# Shaping an antibody against AF_0905

The target, UPF0292 protein AF_0905 from Archaeoglobus fulgidus: MEDYKPFFEAIDELKEKSENGWVVVVEGKKDVRSLRAIGVSGEIVVFTGYASTADTLKDRKVIILTDSDAKGMEIEKGLVEALKTYGKIPDVEIKRKIFSNVRKEISKVEEISAFYEKISGIEL

The starting antibody Fv, with heavy-chain and light-chain variable domains: VH: EVQLVQSGAEVKKPGSSVKVSCKASGGTFSDYAISWVRQAPGQGLEWMGRIIPIFGDANYAQKFQGRVTITADESTSTAYMELSSLRSEDTAVYYCARESYYRDSGYYFDYWGQGTLVTVSS VL: NFMLTQPHSVSESPGKTVTISCTRSSGSIASNYVQWYQQRPGSAPTTVIYEDNQRPSGVPDRFSGSIDSSSNSASLTISGLKTEDEADYYCQSYDSSTYHWVFGGGTKLTVL

Predicted structure:
Amino acid sequence: MEDYKPFFEAIDELKEKSENGWVVVVEGKKDVRSLRAIGVSGEIVVFTGYASTADTLKDRKVIILTDSDAKGMEIEKGLVEALKTYGKIPDVEIKRKIFSNVRKEISKVEEISAFYEKISGIEL
Amino acid sequence: EVQLVQSGAEVKKPGSSVKVSCKASGGTFSDYAISWVRQAPGQGLEWMGRIIPIFGDANYAQKFQGRVTITADESTSTAYMELSSLRSEDTAVYYCARESYYRDSGYYFDYWGQGTLVTVSS
Amino acid sequence: NFMLTQPHSVSESPGKTVTISCTRSSGSIASNYVQWYQQRPGSAPTTVIYEDNQRPSGVPDRFSGSIDSSSNSASLTISGLKTEDEADYYCQSYDSSTYHWVFGGGTKLTVL
């Protein structure tokens, strides 16, 4: 289980930033439910379109947490570009850290809570 | 509600170019990607490429790379597809379609234009 | 890109059930979600299934989708067939290696 240490550290970083006013952007309601289950307590916003989502978040600190697949990467790229027009640089590295060592097991944010429970033995 | 209205039918000679427009209404144009799909008479649907208007980059199917240019004008909420070096086999109905972004409603083509017939003949 | 192969045509009587297959040529059918579109003559396509087995609002529950990994295929099943279901049906999936959309060849459904 030592190979999952980076995953748990990234989850802890996500939770800490969320508690400190960073807004997490996800693709859907199942992702929100998954993140709440592992203890993400701050604001979570569901992506509703590039321009509309960026306008909502233009004055916020933002973490982009879309799925680690081709579609999720496409959404991330577009949202980064949309936020750039407001001079904002969102955090995209927490997503990389979360999925980098577990991509063979999960690729979707909605899968995080069940996976966390499986590898930690902690009932959520 | 959301509508995609395309430009009218065109008759073109081989070797020329055609530019089809797709005007979107009833939504925020810069929120979505627009795909282009063609259908030759009696044939199936063939994806040509897409654009995400907010950053202006287009992505093209390999078959059309070098002949197709997809652009968008945010000020008029209009996407364009230009196909060059036309041949008789480019005779088809050309559709624009909007890609849904909402995970809870799925990722698919949720609205389609009415189609534009392009006929290539000498 | 991989190919999606569909039967050219299928037919069945009103009230019965029909299944239309969509077989992926390389890589796993389960790697990417499958959509199904209905197209009536002279009309643009409309979505009847997305994400393998989900229905858009307004699509009746007699339309269903499924995935069979052993045959590397997706299926559209239409139960309680109505004459209005007579149309062409296309499957669609995403090719993650090229970032391209791929359509199946299409299936003509005849309701006799």

The target site combines loops at Glu27–Gly28 and Phe47–Gly49 with helices bearing aromatic Tyr50, nonpolar Ile75 and charged Lys29, Lys71, Glu74, Lys77 and Glu81. Numbering is sequential along each chain. The structures and binding effects below are plausible, but all are computed rather than measured.

## 1. What happens with heavy-chain tryptophan in place of Ser30, tyrosine in place of Asp31, isoleucine in place of Tyr101 and histidine in place of Tyr102?

This mutant is predicted to impair binding, so the starting design stays. Neither can be placed reliably on the target, leaving no contacts to explain the difference.

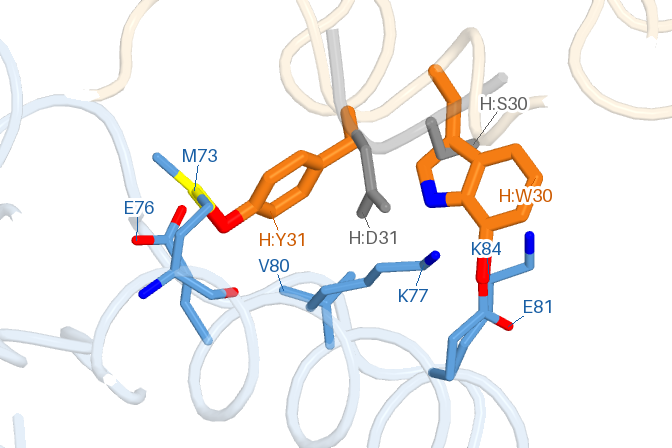
Heavy-chain Trp30 and Tyr31 (orange) replace serine and aspartate (gray, overlaid on the new pose), with target Lys77, Glu81 and Lys84 in blue. In every panel, a dashed line is a polar contact in that particular model; the text goes by what most predictions agree on, which may be fewer bonds.

## 2. What about heavy-chain valine in place of Tyr102 and glutamate in place of Asp104, with light-chain aspartate in place of Ser31 and lysine in place of Gln35?

Together they are predicted to improve binding greatly, and all are kept. The antibody now takes a definite pose, with heavy-chain Glu104 resting against target Lys29 and hydrogen-bonding to its backbone. The other new residues make no lasting contact, but no single mutation can be credited.

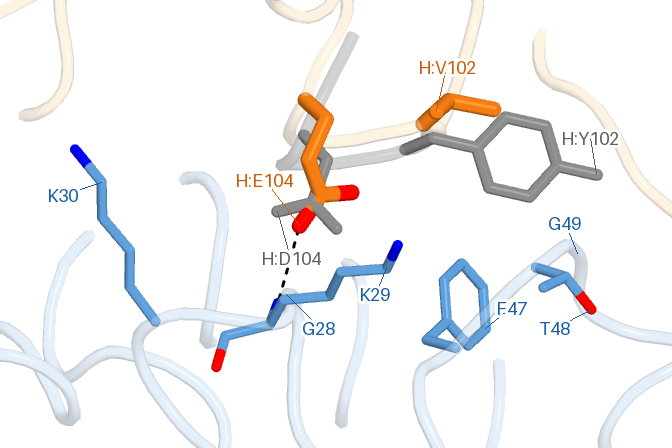
Heavy-chain Val102 and Glu104 replace tyrosine and aspartate, shown with target Gly28, Lys29 and Phe47.

## 3. How does heavy-chain tryptophan in place of Glu99 fare?

It is predicted to impair binding severely and is dropped. Glu99 forms a salt bridge with target Lys71; with tryptophan, the pose becomes uncertain. Lost charge, added bulk or both may be responsible.

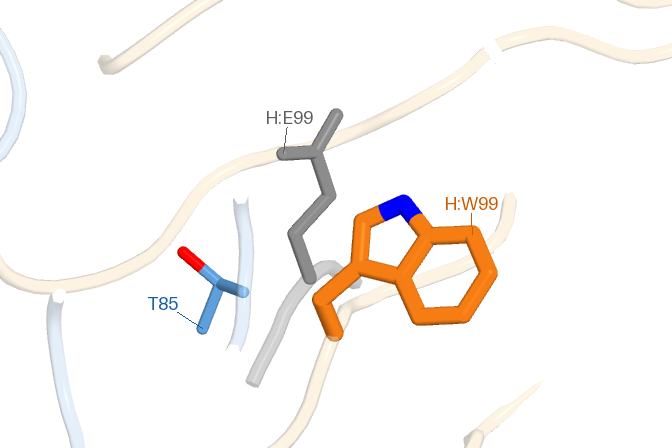
Heavy-chain Trp99 and the overlaid glutamate it replaces appear with target Thr85.

## 4. What follows from heavy-chain tyrosine in place of Phe55, tyrosine in place of Val102 and arginine in place of Ser105?

Predicted binding improves, making this the best design so far. Tyr55 keeps phenylalanine's contacts with target Lys77 and Glu81, though not Gly78, while positions 102 and 105 remain without steady partners. Heavy-chain Arg50 no longer lies close to target Lys71, and relief of that repulsion may outweigh the lost salt bridge between heavy-chain Asp57 and target Lys77.

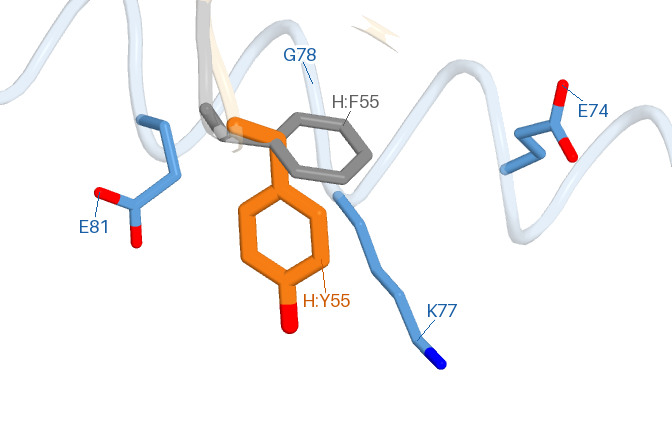
Heavy-chain Tyr55 replaces phenylalanine, shown with target Lys77, Gly78 and Glu81.

## 5. And heavy-chain phenylalanine in place of Tyr55, aspartate in place of Arg103 and serine in place of Glu104?

These are predicted to impair binding sharply and are discarded. Beforehand, Tyr55 touches target Lys77 and Glu81, Glu104 touches target Lys29, and Arg103 has no stable partner. The mutant has no dependable pose, so the cause is unclear.

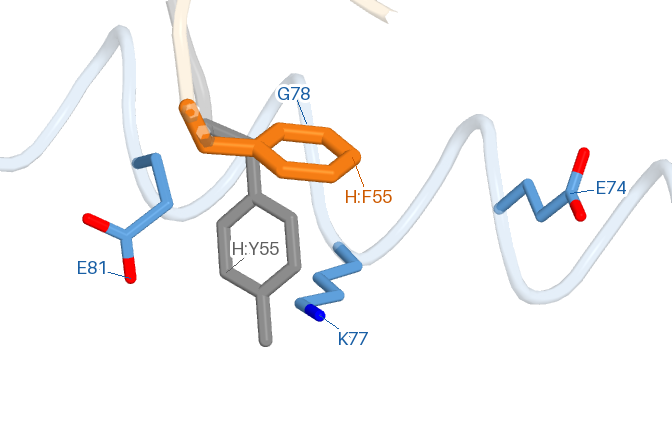
Heavy-chain Phe55 replaces tyrosine, shown with target Glu74, Lys77 and Glu81.

## 6. What does heavy-chain tryptophan in place of Tyr107 do?

It leaves predicted binding essentially unchanged, so tyrosine stays. Tyrosine lies against target Ile75, and the larger ring also reaches Phe47, Tyr50 and Lys71. The heavy-chain Asp57 salt bridge returns, but light-chain Ser96 loses a backbone hydrogen bond to target Ala70. Broader contact need not make a better design.

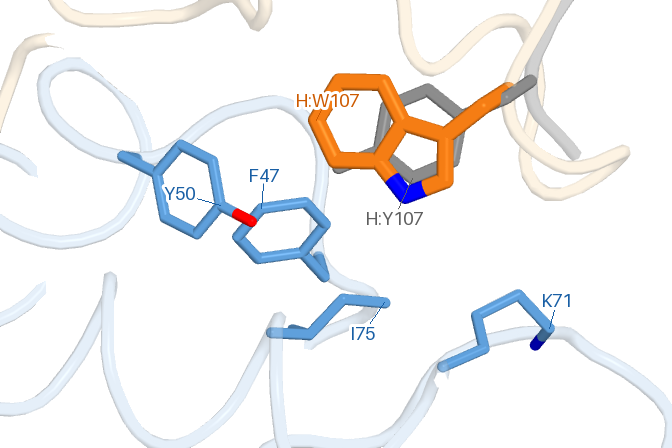
Heavy-chain Trp107 replaces tyrosine, shown with target Phe47, Tyr50, Lys71 and Ile75.

## 7. What comes of heavy-chain phenylalanine in place of Tyr55, proline in place of Glu104 and serine in place of Arg105?

Predicted binding is greatly impaired, and the mutant is set aside. Proline might constrain the loop where Glu104 meets target Lys29, but the new pose is too uncertain to show this.

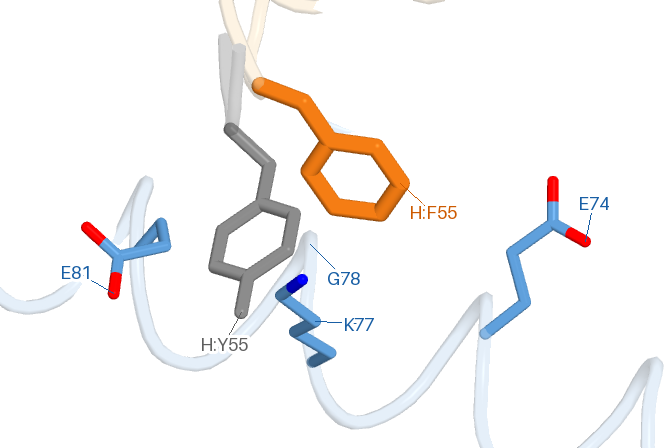
Target Lys77, Gly78 and Glu81 appear with heavy-chain phenylalanine in place of Tyr55.

## 8. How about heavy-chain phenylalanine in place of Tyr55, aspartate in place of Glu104 and serine in place of Arg105?

This set is also predicted to impair binding greatly and is rejected. Phe55 preserves tyrosine's contacts, Ser105 stays unengaged, and Asp104 still meets target Lys29, adding a bond to its backbone. Light-chain Ser96 and Tyr99 lose contacts along the target's Ala70–Glu74 stretch, and heavy-chain Arg50 again nears target Lys71. Those shifts may hurt, but favorable polar contacts also appear, so the explanation is incomplete.

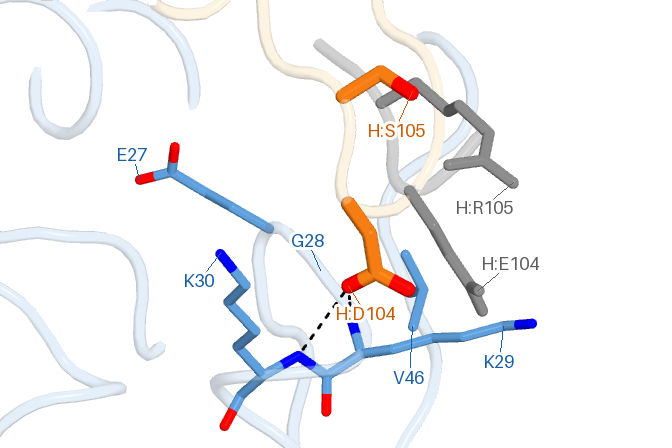
Heavy-chain Asp104 and Ser105 replace glutamate and arginine, shown with target Glu27, Gly28 and Lys29.

## 9. What happens with heavy-chain histidine in place of Ala33, glycine in place of Glu104 and tryptophan in place of Tyr107?

The combination is predicted to improve binding and carries forward. Unlike alanine, His33 packs against target Tyr50 and hydrogen-bonds to it. Trp107 trades target Ile75 for Phe47, Tyr50 and Lys71, Gly104 gives up target Lys29, and heavy-chain Asp57 regains its salt bridge. Since Trp107 alone makes little difference, the gain probably needs His33, Gly104 or both.

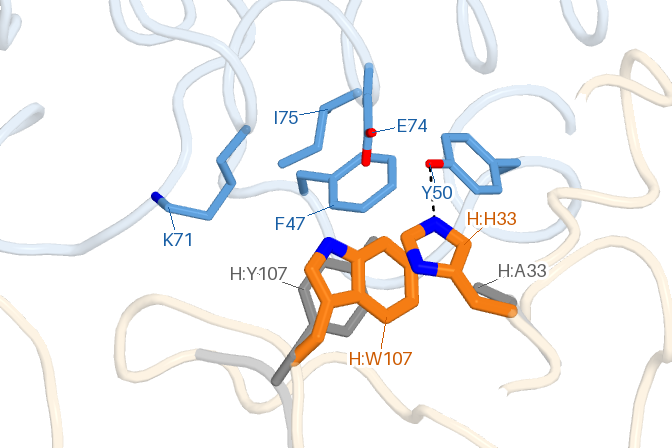
Heavy-chain His33 and Trp107 replace alanine and tyrosine, shown with target Phe47, Tyr50 and Lys71.

## 10. What about heavy-chain serine in place of Ile54 and phenylalanine in place of Arg103, with light-chain valine in place of Ser97?

They are predicted to impair binding severely, and none is kept. Beforehand, Ile54 nestles against target Tyr50, Gly78 and Ala82, Arg103 meets target Thr48, and Ser97 grazes target Ala70. Losing isoleucine's nonpolar bulk is a plausible cause, though the mutant cannot be positioned reliably.

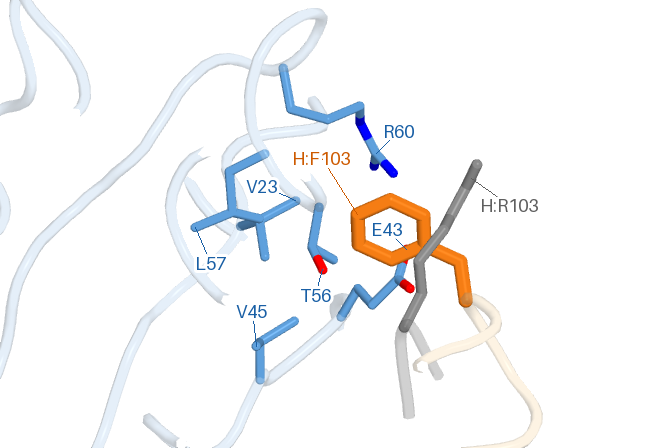
Heavy-chain Phe103 and the overlaid arginine it replaces appear with target Val23, Val45 and Leu57.

## 11. How does heavy-chain glutamate in place of Asp57 fare?

Predicted binding holds about level, and aspartate remains. Either acid forms a salt bridge with target Lys77, suggesting that the flexible lysine accommodates both lengths.

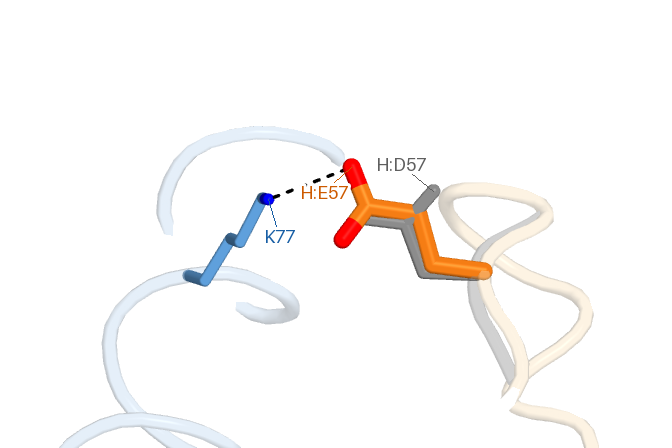
Heavy-chain Glu57 replaces aspartate, shown with target Lys77.

## 12. What follows from heavy-chain serine in place of Arg103 and light-chain aspartate in place of Asn32?

The pair is predicted to improve binding and joins the best design so far. Asp32 forms a salt bridge with target Lys71, where asparagine has no steady contact. Ser103 exchanges arginine's contact with target Thr48 for light touches on Glu27–Lys29 and Val46. The new charge pairing may offset contacts lost elsewhere, but neither mutation is tested alone.

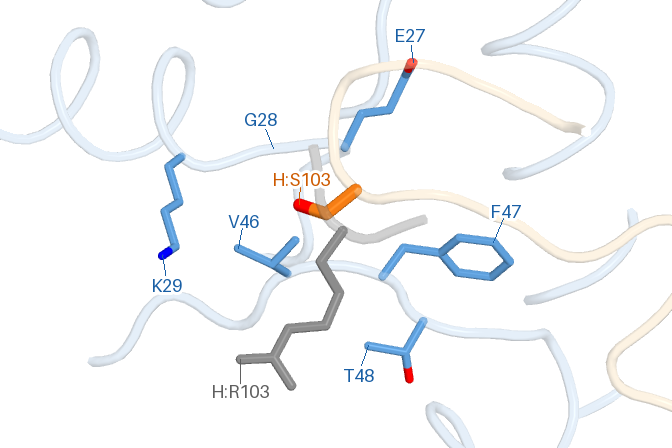
Heavy-chain Ser103 replaces arginine, shown with target Glu27, Lys29, Val46 and Thr48.

## 13. And heavy-chain tryptophan in place of Tyr55 with glutamate in place of Gly104?

This mutant is predicted to impair binding and is dropped. Glu104 retains glycine's backbone hydrogen bond with target Glu27 and adds bonds to the Lys29 and Lys30 backbone. However, Trp55 loses tyrosine's contact with target Gly78, and the heavy-chain Asp57 salt bridge disappears, perhaps because the larger ring fits poorly.

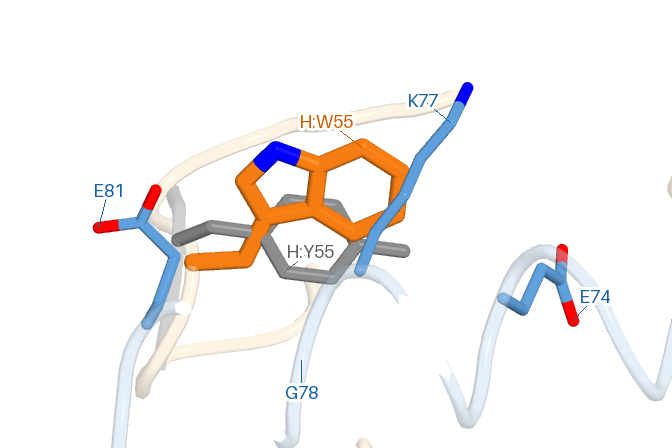
Heavy-chain Trp55 replaces tyrosine, shown with target Lys77, Gly78 and Glu81.

## 14. What comes of heavy-chain tyrosine in place of Ile54, aspartate in place of Tyr55 and valine in place of Trp107?

Predicted binding is impaired, so the best design so far stands. Tyr54 reaches more of the target than isoleucine does. Asp55 pairs with target Lys77 but puts negative charge near Glu81, where tyrosine's ring otherwise rests. Val107 leaves target Phe47 and Tyr50 for Lys71, and light-chain Asp32 loses its salt bridge. Repulsion and lost aromatic packing may both contribute.

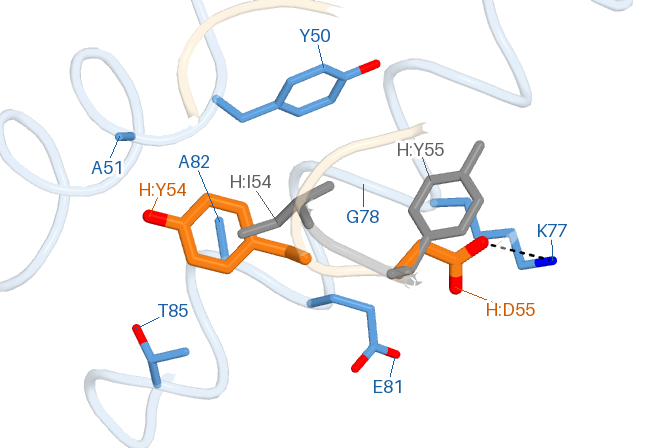
Heavy-chain Tyr54 and Asp55 replace isoleucine and tyrosine, shown with target Tyr50, Lys77 and Glu81.

## Which design comes out best?

Mutant 12 does, with predicted binding far better than at the start: VH: EVQLVQSGAEVKKPGSSVKVSCKASGGTFSDYHISWVRQAPGQGLEWMGRIIPIYGDANYAQKFQGRVTITADESTSTAYMELSSLRSEDTAVYYCARESYYSGRGWYFDYWGQGTLVTVSS VL: NFMLTQPHSVSESPGKTVTISCTRSSGSIADDYVKWYQQRPGSAPTTVIYEDNQRPSGVPDRFSGSIDSSSNSASLTISGLKTEDEADYYCQSYDSSTYHWVFGGGTKLTVL

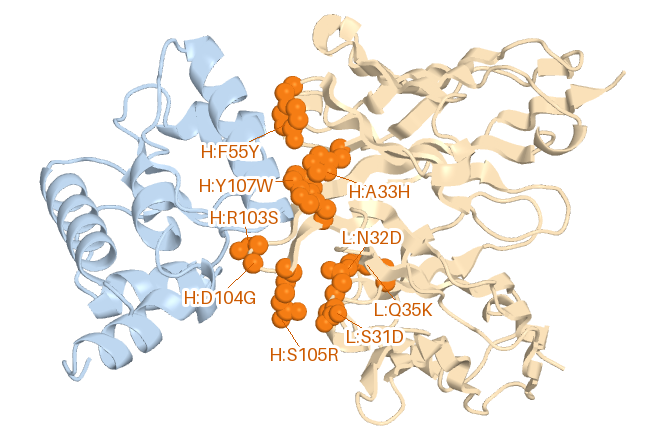
The final complex shows the target in pale blue, the antibody in pale orange and side chains changed from the start as orange spheres.

## What does this target want from a binder?

The predictions favor aromatic and nonpolar side chains around target Phe47 and Tyr50, supplied by heavy-chain His33, Ile52, Ile54, Tyr101 and Trp107, with heavy-chain Tyr55 lying across target Lys77, Gly78 and Glu81.

They also favor complementary charges: light-chain Asp32 for target Lys71, either acid at heavy-chain position 57 for target Lys77, and heavy-chain Arg50 for target Glu74. Heavy-chain Asp31 and Gly104 hydrogen-bond to the target backbone at Tyr50–Ser52 and Glu27, respectively.

In the heavy chain, the clearest mutation to avoid is tryptophan in place of Glu99. Serine at position 54, tryptophan or aspartate at 55 and valine at 107 also look unfavorable, though each appears only alongside other mutations.